Researcher: The surface this antibody Fv covers on its target, a DUF2914 domain-containing protein from Gammaproteobacteria, is mostly loops with a few strand residues, mixing hydrophobic and acidic side chains.

The target is: MCKTLVRAMVASALMLVFSLPAWAEGTIARAQFSTDVIDREPIDDIGPTVKVEYGEIQKVYFFTDLRDMSGTRVVHRWTLDGDSQAEVAFDIGGDRWRVWSSKRLLPGFDGKWAVEIVQDGEIIETRSFDYVDDY

The starting binder is: VH: EVQLVQSGAEVKKPGSSVKVSCKASGGTFRAIYISWVRQAPGQGLEWMGVIFTGFGITNYAQKFQGRVTITADESTSTAYMELSSLRSEDTAVYYCARGLRGFKALAYWGQGTLVTVSS VL: NFMLTQPHSVSESPGKTVTISCTRSSGNIGYKGVQWYQQRPGSAPTTVIYENNKRPSGVPDRFSGSIDSSSNSASLTISGLKTEDEADYYCQSASSFDFVLVFGGGTKLTVL

Predicted complex (target, then binder):
């Protein structure tokens, strides 16, 4: 009798903690840069340096595997040397949610590229690579 | 030597469109930046937009968004700028210019094309 | 975006030195490079300075470029001024996003 009541009270306390005002919700199970995403999976994990030959364009994907973030809005904010280049927003609809975005690395945009992962307006993680062009 | 040769002067009526050509020679035409810059009489230089050739990637100055279209034809090494819904304030010399390294510095300039918009 | 502000005109005598300023409204002036273009009447612009302080081949060393971070400005300096230097001069920078080039309003240099 007492052991069952203690487990019920612990479960109730945990549910109350989860109902408090939110900071970052859920976890990022995977985050990586890739040369492609096929069948909803990244095919490789590239960096920390990406070099692109003259006359070519490398498309770089940023993949995130999001867990327990349902009902939140997640943004991939791409920056170059700290300056915003693009934002891609995702409305997270499940407890396991894979999203990705991409950028083409064009000549003259060499430097430190990063993606800030923003959940409901707050940066929760940042990943980066150095783009070196052959121009 | 890189050269940019533009089409000849044009006289246009308000509300019409103009398409200016810019033929490149003396280098590759794939994977280069071509910008378009205009200059109204007695005024300064005004950047209009850019194309990255071979890939068709463009960006336009906000002022011209919706009225300007920049294209390129690799087979003829020719870039084009089309400006629609012309007004008298669009009277200007239109230049094409090729980037030096990437798009940031313009190194090679066409001779300019005078477009006059009058009723 | 940002603006680049230049004086409308400057004048100086042959043999003297002139400096043309270019002030950036927001963001660092020297970031991604400042270019300077010379335009003589009836002609297309030509590049006299690129990447803040570099001269293309064929541009005399009496043309120089500099950056002053404290005033967030660039300067084109022409020493040993010649009558052939009489032209309009434009500074130009690029935005770090959206493939945007920004020109200053231009400065008319008169050589008296």
């Amino acid at each position: 009798m007492c052991k069952t009541l203690v487990r019920a009270m612990v479960a109730s306390a945990l549910m109350l903690v989860f109902s408090l005002p939110a900071w970052a919700e859920g976890t990022i199970a995977r985050a990586q840069f890739s040369t492609d995403v096929i069948d909803r999976e990244p095919i490789d994990d590239i960096g920390p340096t990406v070099k692109v030959e003259y006359g070519e364009i490398q498309k770089v994907y940023f993949f995130t595997d999001l867990r327990d973030m349902s009902g939140t809005r997640v943004v991939h904010r791409w920056t170059l040397d700290g300056d915003s280049q693009a934002e891609v927003a995702f409305d997270i609809g499940g407890d396991r949610w894979r999203v990705w975005s991409s950028k083409r690395l064009l000549p003259g945009f060499d430097g430190k590229w990063a993606v800030e992962i923003v959940q409901d307006g707050e940066i929760i993680e940042t990943r980066s690579f150095d783009y070196v062009d052959d121009y | 030597e890189v050269q940019l040769v533009q089409s000849g002067a044009e006289v246009k009526k308000p509300g019409s469109s103009v398409k200016v050509s810019c033929k490149a020679s003396g280098g590759t035409f794939r994977a280069i930046y071509i910008s378009w810059v205009r200059q109204a009489p007695g005024q300064g230089l005004e950047w209009m937009g850019v194309i990255f050739t071979g890939f068709g990637i463009t960006n336009y100055a906000q002022k011209f968004q919706g009225r300007v279209t920049i294209t390129a034809d690799e087979s003829t090494s020719t870039a084009y700028m089309e400006l629609s819904s012309l007004r008298s304030e669009d009277t200007a010399v239109y230049y094409c210019a090729r980037g030096l390294r990437g798009f940031k510095a313009l190194a090679y300039w066409g001779q300019g094309t005078l477009v006059t918009v009058s009723s | 975006n940002f603006m680049l502000t230049q004086p409308h005109s400057v004048s100086e005598s042959p043999g003297k030195t002139v400096t043309i300023s270019c002030t950036r409204s927001s963001g660092n002036i020297g970031y991604k490079g400042v270019q300077w273009y010379q335009q003589r009447p009836g002609s297309a612009p030509t590049t006299v300075i690129y990447e803040n302080n570099k001269r293309p081949s064929g541009v005399p060393d009496r043309f120089s470029g500099s950056i002053d971070s404290s005033s967030n400005s660039a300067s084109l300096t022409i020493s040993g001024l010649k009558t052939e230097d009489e032209a309009d001069y434009y500074c130009q920078s690029a935005s770090s996003f959206d493939f945007v080039l920004v020109f200053g309003g231009g400065t008319k240099l008169t050589v008296l």

How do they fit together?

Modeller: Every structure and outcome here is computed, and none has been tested experimentally. H: and L: mark the binder's heavy and light chains, each numbered sequentially, and target residues have no prefix. The heavy chain meets I57, R104, P107, F109 and Y135, while the light chain reaches D81, D83, Q85, L106 and F109. Each trial is compared with the baseline, the best design so far.

Researcher: The first substitution is H:A31G in CDR-H1, where alanine grazes G55 and Y135. What happens?

Modeller: Predicted binding is about the same, so the baseline stands. Glycine makes a backbone hydrogen bond to Y135, apparently with little net benefit.

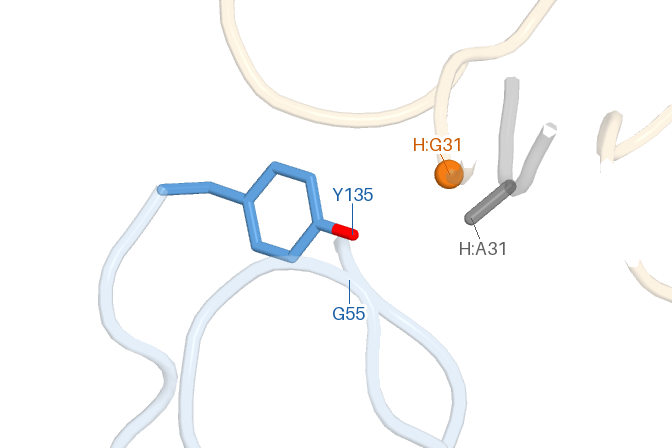
H:A31G beside G55 and Y135, with the old side chain gray, the new residue orange and target residues blue. Dashes in these pictures mark polar contacts in a single prediction; the description keeps to bonds found in a majority of the models.

Researcher: H:Y33, in the same loop, rests against P107 and hydrogen bonds to its backbone. What about H:Y33R?

Modeller: Predicted binding is weaker, and the binder cannot be placed reliably. Arginine can donate hydrogen bonds, but its flexible, charged side chain probably replaces a ring against proline poorly.

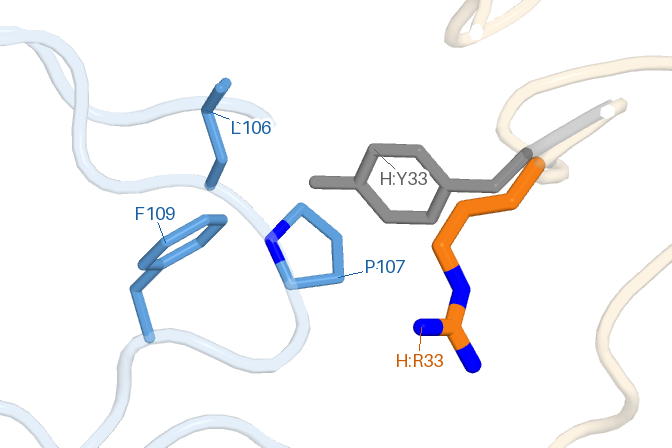
H:Y33R laid onto the earlier pose, near L106, P107 and F109.

Researcher: And H:Y33N at that same P107 contact?

Modeller: It also weakens predicted binding and leaves the pose uncertain. Asparagine is polar, but likely too short to reproduce tyrosine's reach and packing.

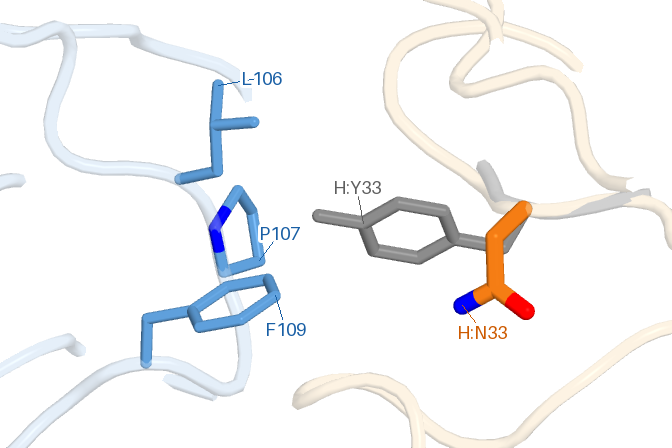
H:Y33N superimposed on the earlier pose, with L106, P107 and F109.

Researcher: In CDR-H3, H:G102 only brushes P107 and G108. How does H:G102N fare?

Modeller: Predicted binding is stronger, and this becomes the baseline. Asparagine packs against both residues, while H:F103 and H:K104 gain contact with G108. A small side chain seems to fill a gap and settle the two loops together.

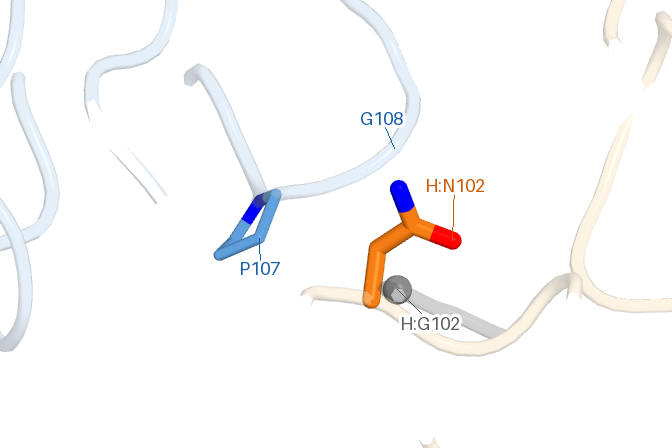
H:G102N beside P107 and G108.

Researcher: Next come H:K104G and L:K32L together. H:K104 lies against G108 and hydrogen bonds to its backbone. L:K32, in CDR-L1, forms a salt bridge with D81 and a hydrogen bond to the D110 backbone.

Modeller: The pair makes predicted binding far weaker, with no dependable pose. Removing two positive charges near acidic residues is a plausible cause, though this trial cannot divide the blame.

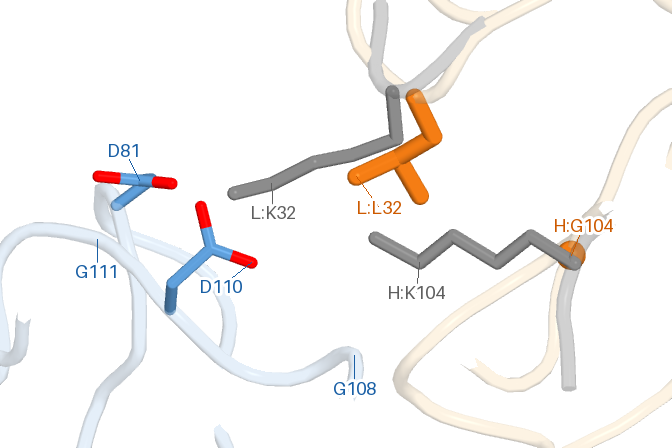
L:K32L and H:K104G laid onto the earlier pose, with D81, G108, D110 and G111.

Researcher: What if H:Y33L replaces the tyrosine on P107, while L:D98L replaces a CDR-L3 aspartate that skims F109?

Modeller: Predicted binding comes out weaker. H:L33 still packs against P107 but lacks the hydrogen bond, and L:L98 remains marginal at F109. H:N102 loses its packing on P107 and G108, as does H:F103 on G108, suggesting that the disturbance spreads to CDR-H3.

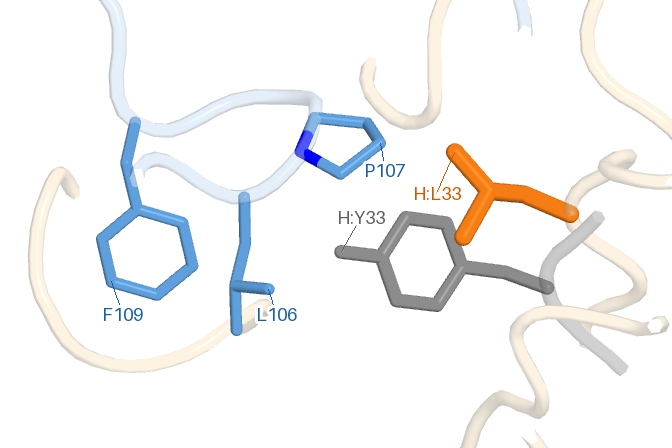
H:Y33L from the paired trial, with L106, P107 and F109.

Researcher: And H:Y33L alone, changing just that partner of P107?

Modeller: Predicted binding is far weaker, and no trustworthy pose emerges. Hydrophobicity alone seems insufficient here. L:D98L may soften the loss in the pair, but its contacts do not explain how.

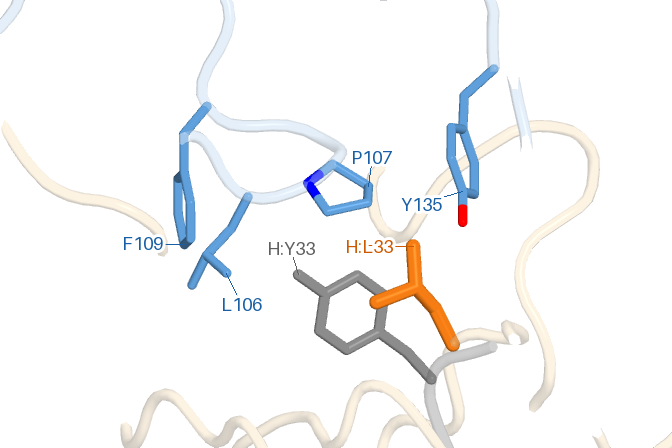
H:Y33L with L106, P107, F109 and Y135.

Researcher: Another trial combines H:Y33W, at P107, with H:R101K, where the CDR-H3 arginine leans on Y135. What follows?

Modeller: Weaker predicted binding. Tryptophan packs against L106 instead of P107, without the backbone hydrogen bond, and lysine merely grazes P107. Neither preserves the original contact, so either could be responsible.

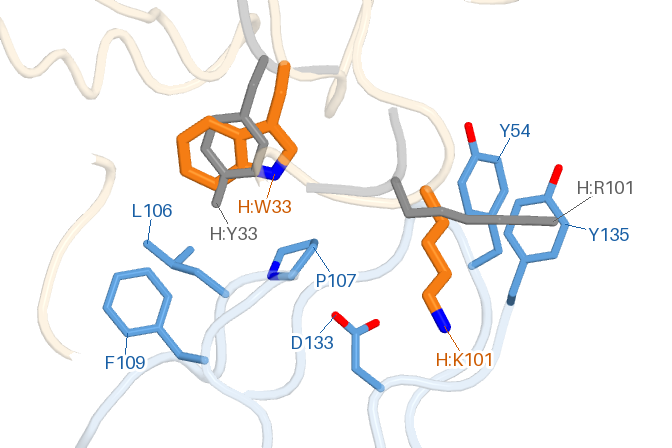
H:Y33W and H:R101K among Y54, L106, P107, F109, D133 and Y135.

Researcher: In CDR-H2, H:F52 sits against I57 and P107. Does H:F52Y matter?

Modeller: Predicted binding is essentially unchanged, and phenylalanine stays. Tyrosine keeps both contacts, so the ring probably does the work and the hydroxyl adds little.

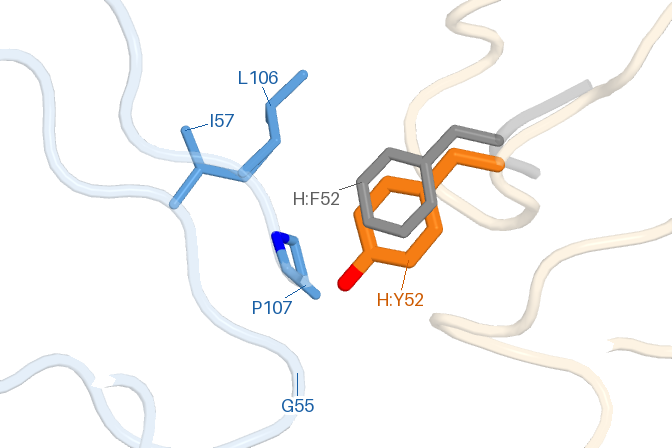
H:F52Y with G55, I57, L106 and P107.

Researcher: What about H:I32L with L:Y31F? H:I32 hardly reaches Y54, while L:Y31 packs against D81 and hydrogen bonds to it.

Modeller: Predicted binding is far weaker, and the binder's placement is uncertain. Phenylalanine lacks the hydroxyl that can bond to aspartate, which is a likely cost. The leucine might also disturb CDR-H1, and neither substitution is tested alone.

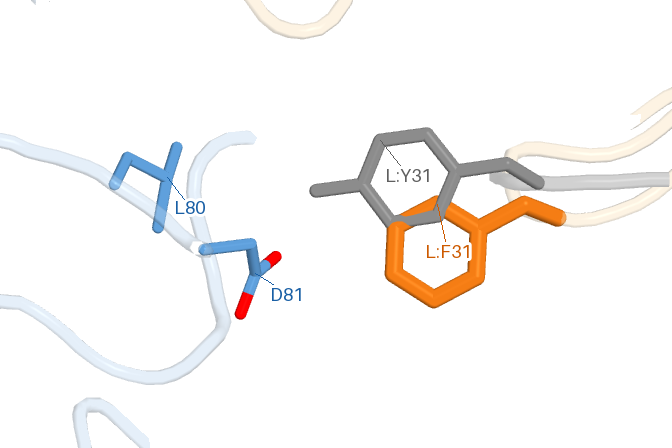
L:Y31F beside L80 and D81.

Researcher: Back at the tyrosine that contacts P107 and its backbone, what does H:Y33V do?

Modeller: It leaves predicted binding far weaker, without a reliable pose. Short, branched valine offers neither a ring nor a side-chain hydrogen bond. The substitutions here together suggest that the site favors both, in tyrosine's geometry.

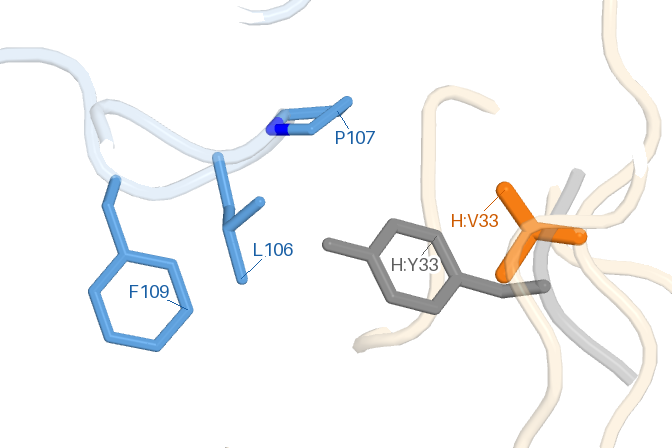
H:Y33V near L106, P107 and F109.

Researcher: On the baseline, L:F97 in CDR-L3 lies against D83. How does L:F97I compare?

Modeller: Predicted binding is stronger, so it joins H:G102N in the baseline. Isoleucine only skims Q85 and F109, but H:T28 gains a hydrogen bond to Y54 and H:F52 meets Y135. Its own contacts do not explain the gain; removing a bulky ring may let the binder sit differently.

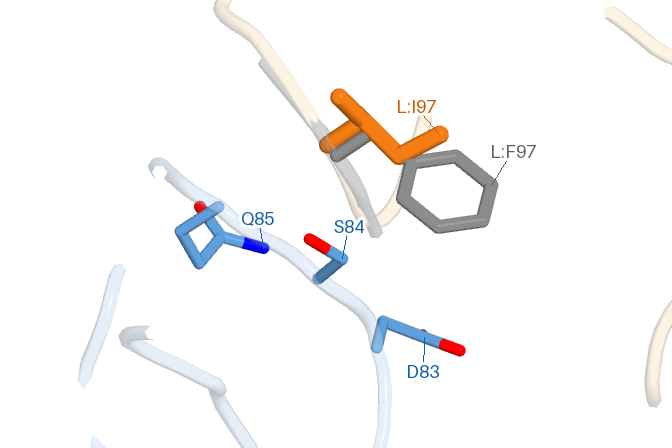
L:F97I with D83, S84 and Q85.

Researcher: Its neighbor L:S96 hydrogen bonds to D83. What comes of L:S96V?

Modeller: Stronger predicted binding, and the substitution is carried forward. Valine gives up that bond and packs against F109. Elsewhere, H:F52 gains L106, H:F55 gains E56 and H:R101 gains Y54. The new contacts of H:T28 with Y54 and H:F52 with Y135 disappear, as does that of L:F99 with L106. Nonpolar packing on F109, along with these shifts, apparently outweighs the losses.

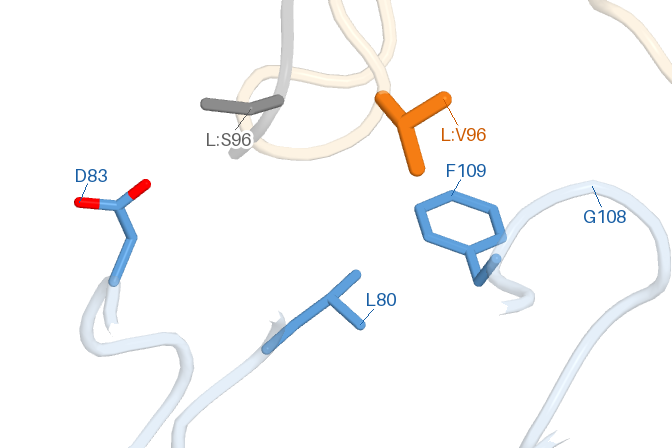
L:S96V among L80, D83, G108 and F109.

Researcher: H:F55 in CDR-H2 now rests on E56 and I57. What does H:F55Y give?

Modeller: Binding is predicted to be weaker. Tyrosine keeps I57 but loses E56, perhaps because its hydroxyl is poorly accommodated and shifts the ring.

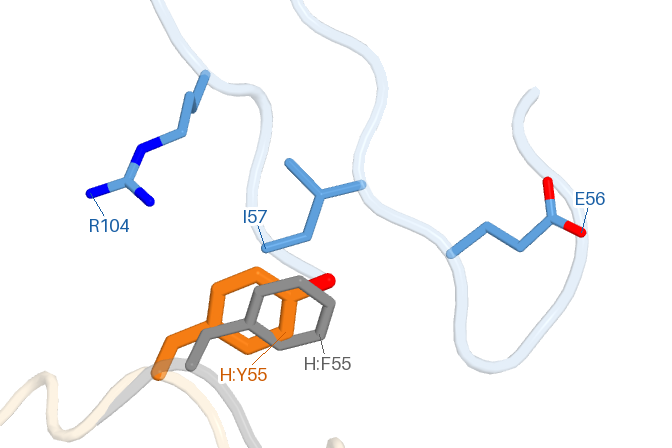
H:F55Y with E56, I57 and R104.

Researcher: And H:F55W, replacing the same ring on E56 and I57?

Modeller: Predicted binding holds about level, so the baseline keeps phenylalanine. Tryptophan retains both contacts, while L:I97 gains packing on L80 and H:Y33 loses its packing on P107. Since a larger ring fits, size alone is unlikely to explain tyrosine's result.

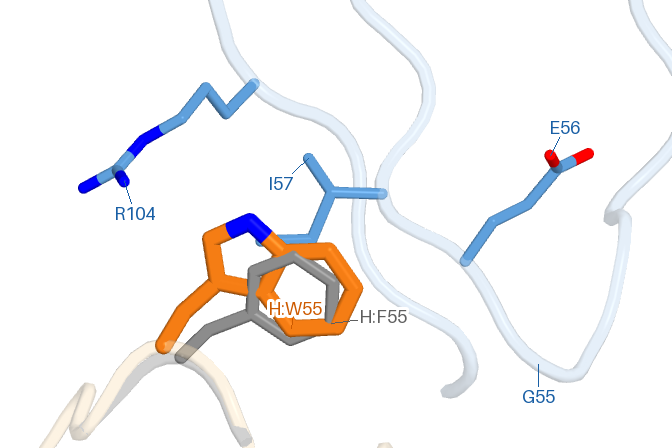
H:F55W with G55, E56, I57 and R104.

Researcher: L:K32H changes the lysine that pairs with D81 and bonds to the D110 backbone. What is the effect?

Modeller: Predicted binding becomes far weaker. Histidine finds no stable contact, and the H:K104 salt bridge with D110 goes too, along with the packing of H:F55 on E56 and H:R101 on Y54. Shorter and mostly uncharged, histidine probably cannot anchor the light chain as lysine does.

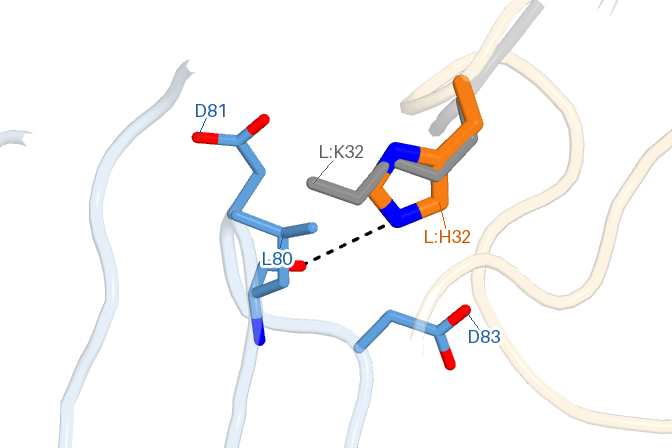
L:K32H near L80, D81 and D83, with the old binder laid onto the new pose.

Researcher: What about H:A31G together with L:I97N? On this baseline, H:A31 packs against G55, while L:I97 packs against D83 and makes a backbone hydrogen bond to Q85.

Modeller: Predicted binding is stronger, and both enter the baseline. Asparagine still packs against D83 and hydrogen bonds to both D83 and Q85. Glycine only brushes G55, which H:F52 now contacts, and H:F55 loses E56. An amide plausibly suits those polar partners, and H:A31G alone makes little difference in the starting design. That points toward L:I97N, although it is not isolated on this baseline.

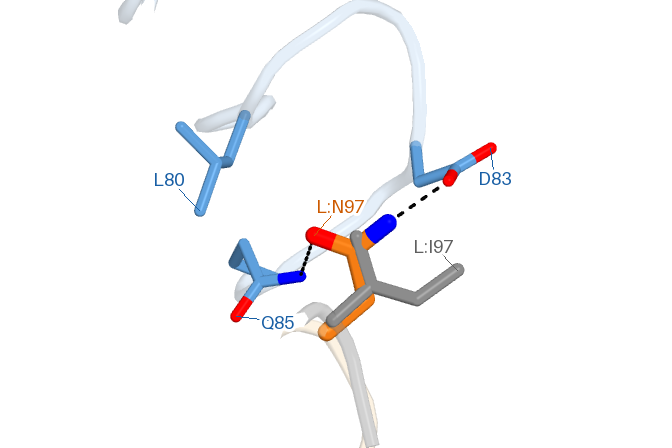
L:I97N with L80, D83 and Q85.

Researcher: Which design ranks highest overall?

Modeller: The one carrying H:A31G, H:G102N, L:S96V and L:F97N relative to the start. Its predicted binding is far stronger than the starting design's, and its interface is modelled with confidence.

Its sequence is: VH: EVQLVQSGAEVKKPGSSVKVSCKASGGTFRGIYISWVRQAPGQGLEWMGVIFTGFGITNYAQKFQGRVTITADESTSTAYMELSSLRSEDTAVYYCARGLRNFKALAYWGQGTLVTVSS VL: NFMLTQPHSVSESPGKTVTISCTRSSGNIGYKGVQWYQQRPGSAPTTVIYENNKRPSGVPDRFSGSIDSSSNSASLTISGLKTEDEADYYCQSASVNDFVLVFGGGTKLTVL

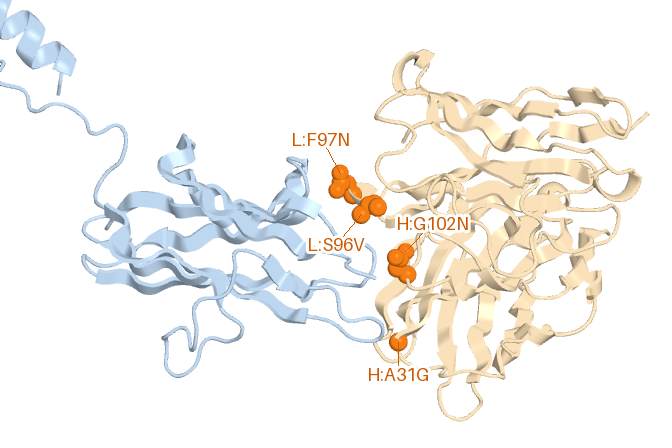
The whole final complex, with the target pale blue, the binder pale orange and side chains that differ from the start as orange spheres.

Researcher: What does this target want from a binder?

Modeller: The predictions favor close packing around the loop from L106 to F109. That means tyrosine at H:33 for P107 and its backbone, asparagine rather than glycine at H:102 against P107 and G108, and nonpolar H:F103, L:V96 and L:F99 around F109. Aromatic rings cover the target's I57, with phenylalanine or tyrosine at H:52 and phenylalanine or tryptophan at H:55.

At the acidic residues, they favor positive charges and hydrogen bond donors: L:K32 and L:Y31 for D81, H:K104 for D110, and L:N97 for D83 and nearby Q85. The support for L:Y31, H:K104 and L:N97 comes from contacts and paired substitutions, as does that for H:R101 against Y54 and Y135, so it is less certain.

They disfavor replacing H:Y33, giving up the lysine at L:32, placing tyrosine at H:55, or keeping a bulky phenylalanine at L:97.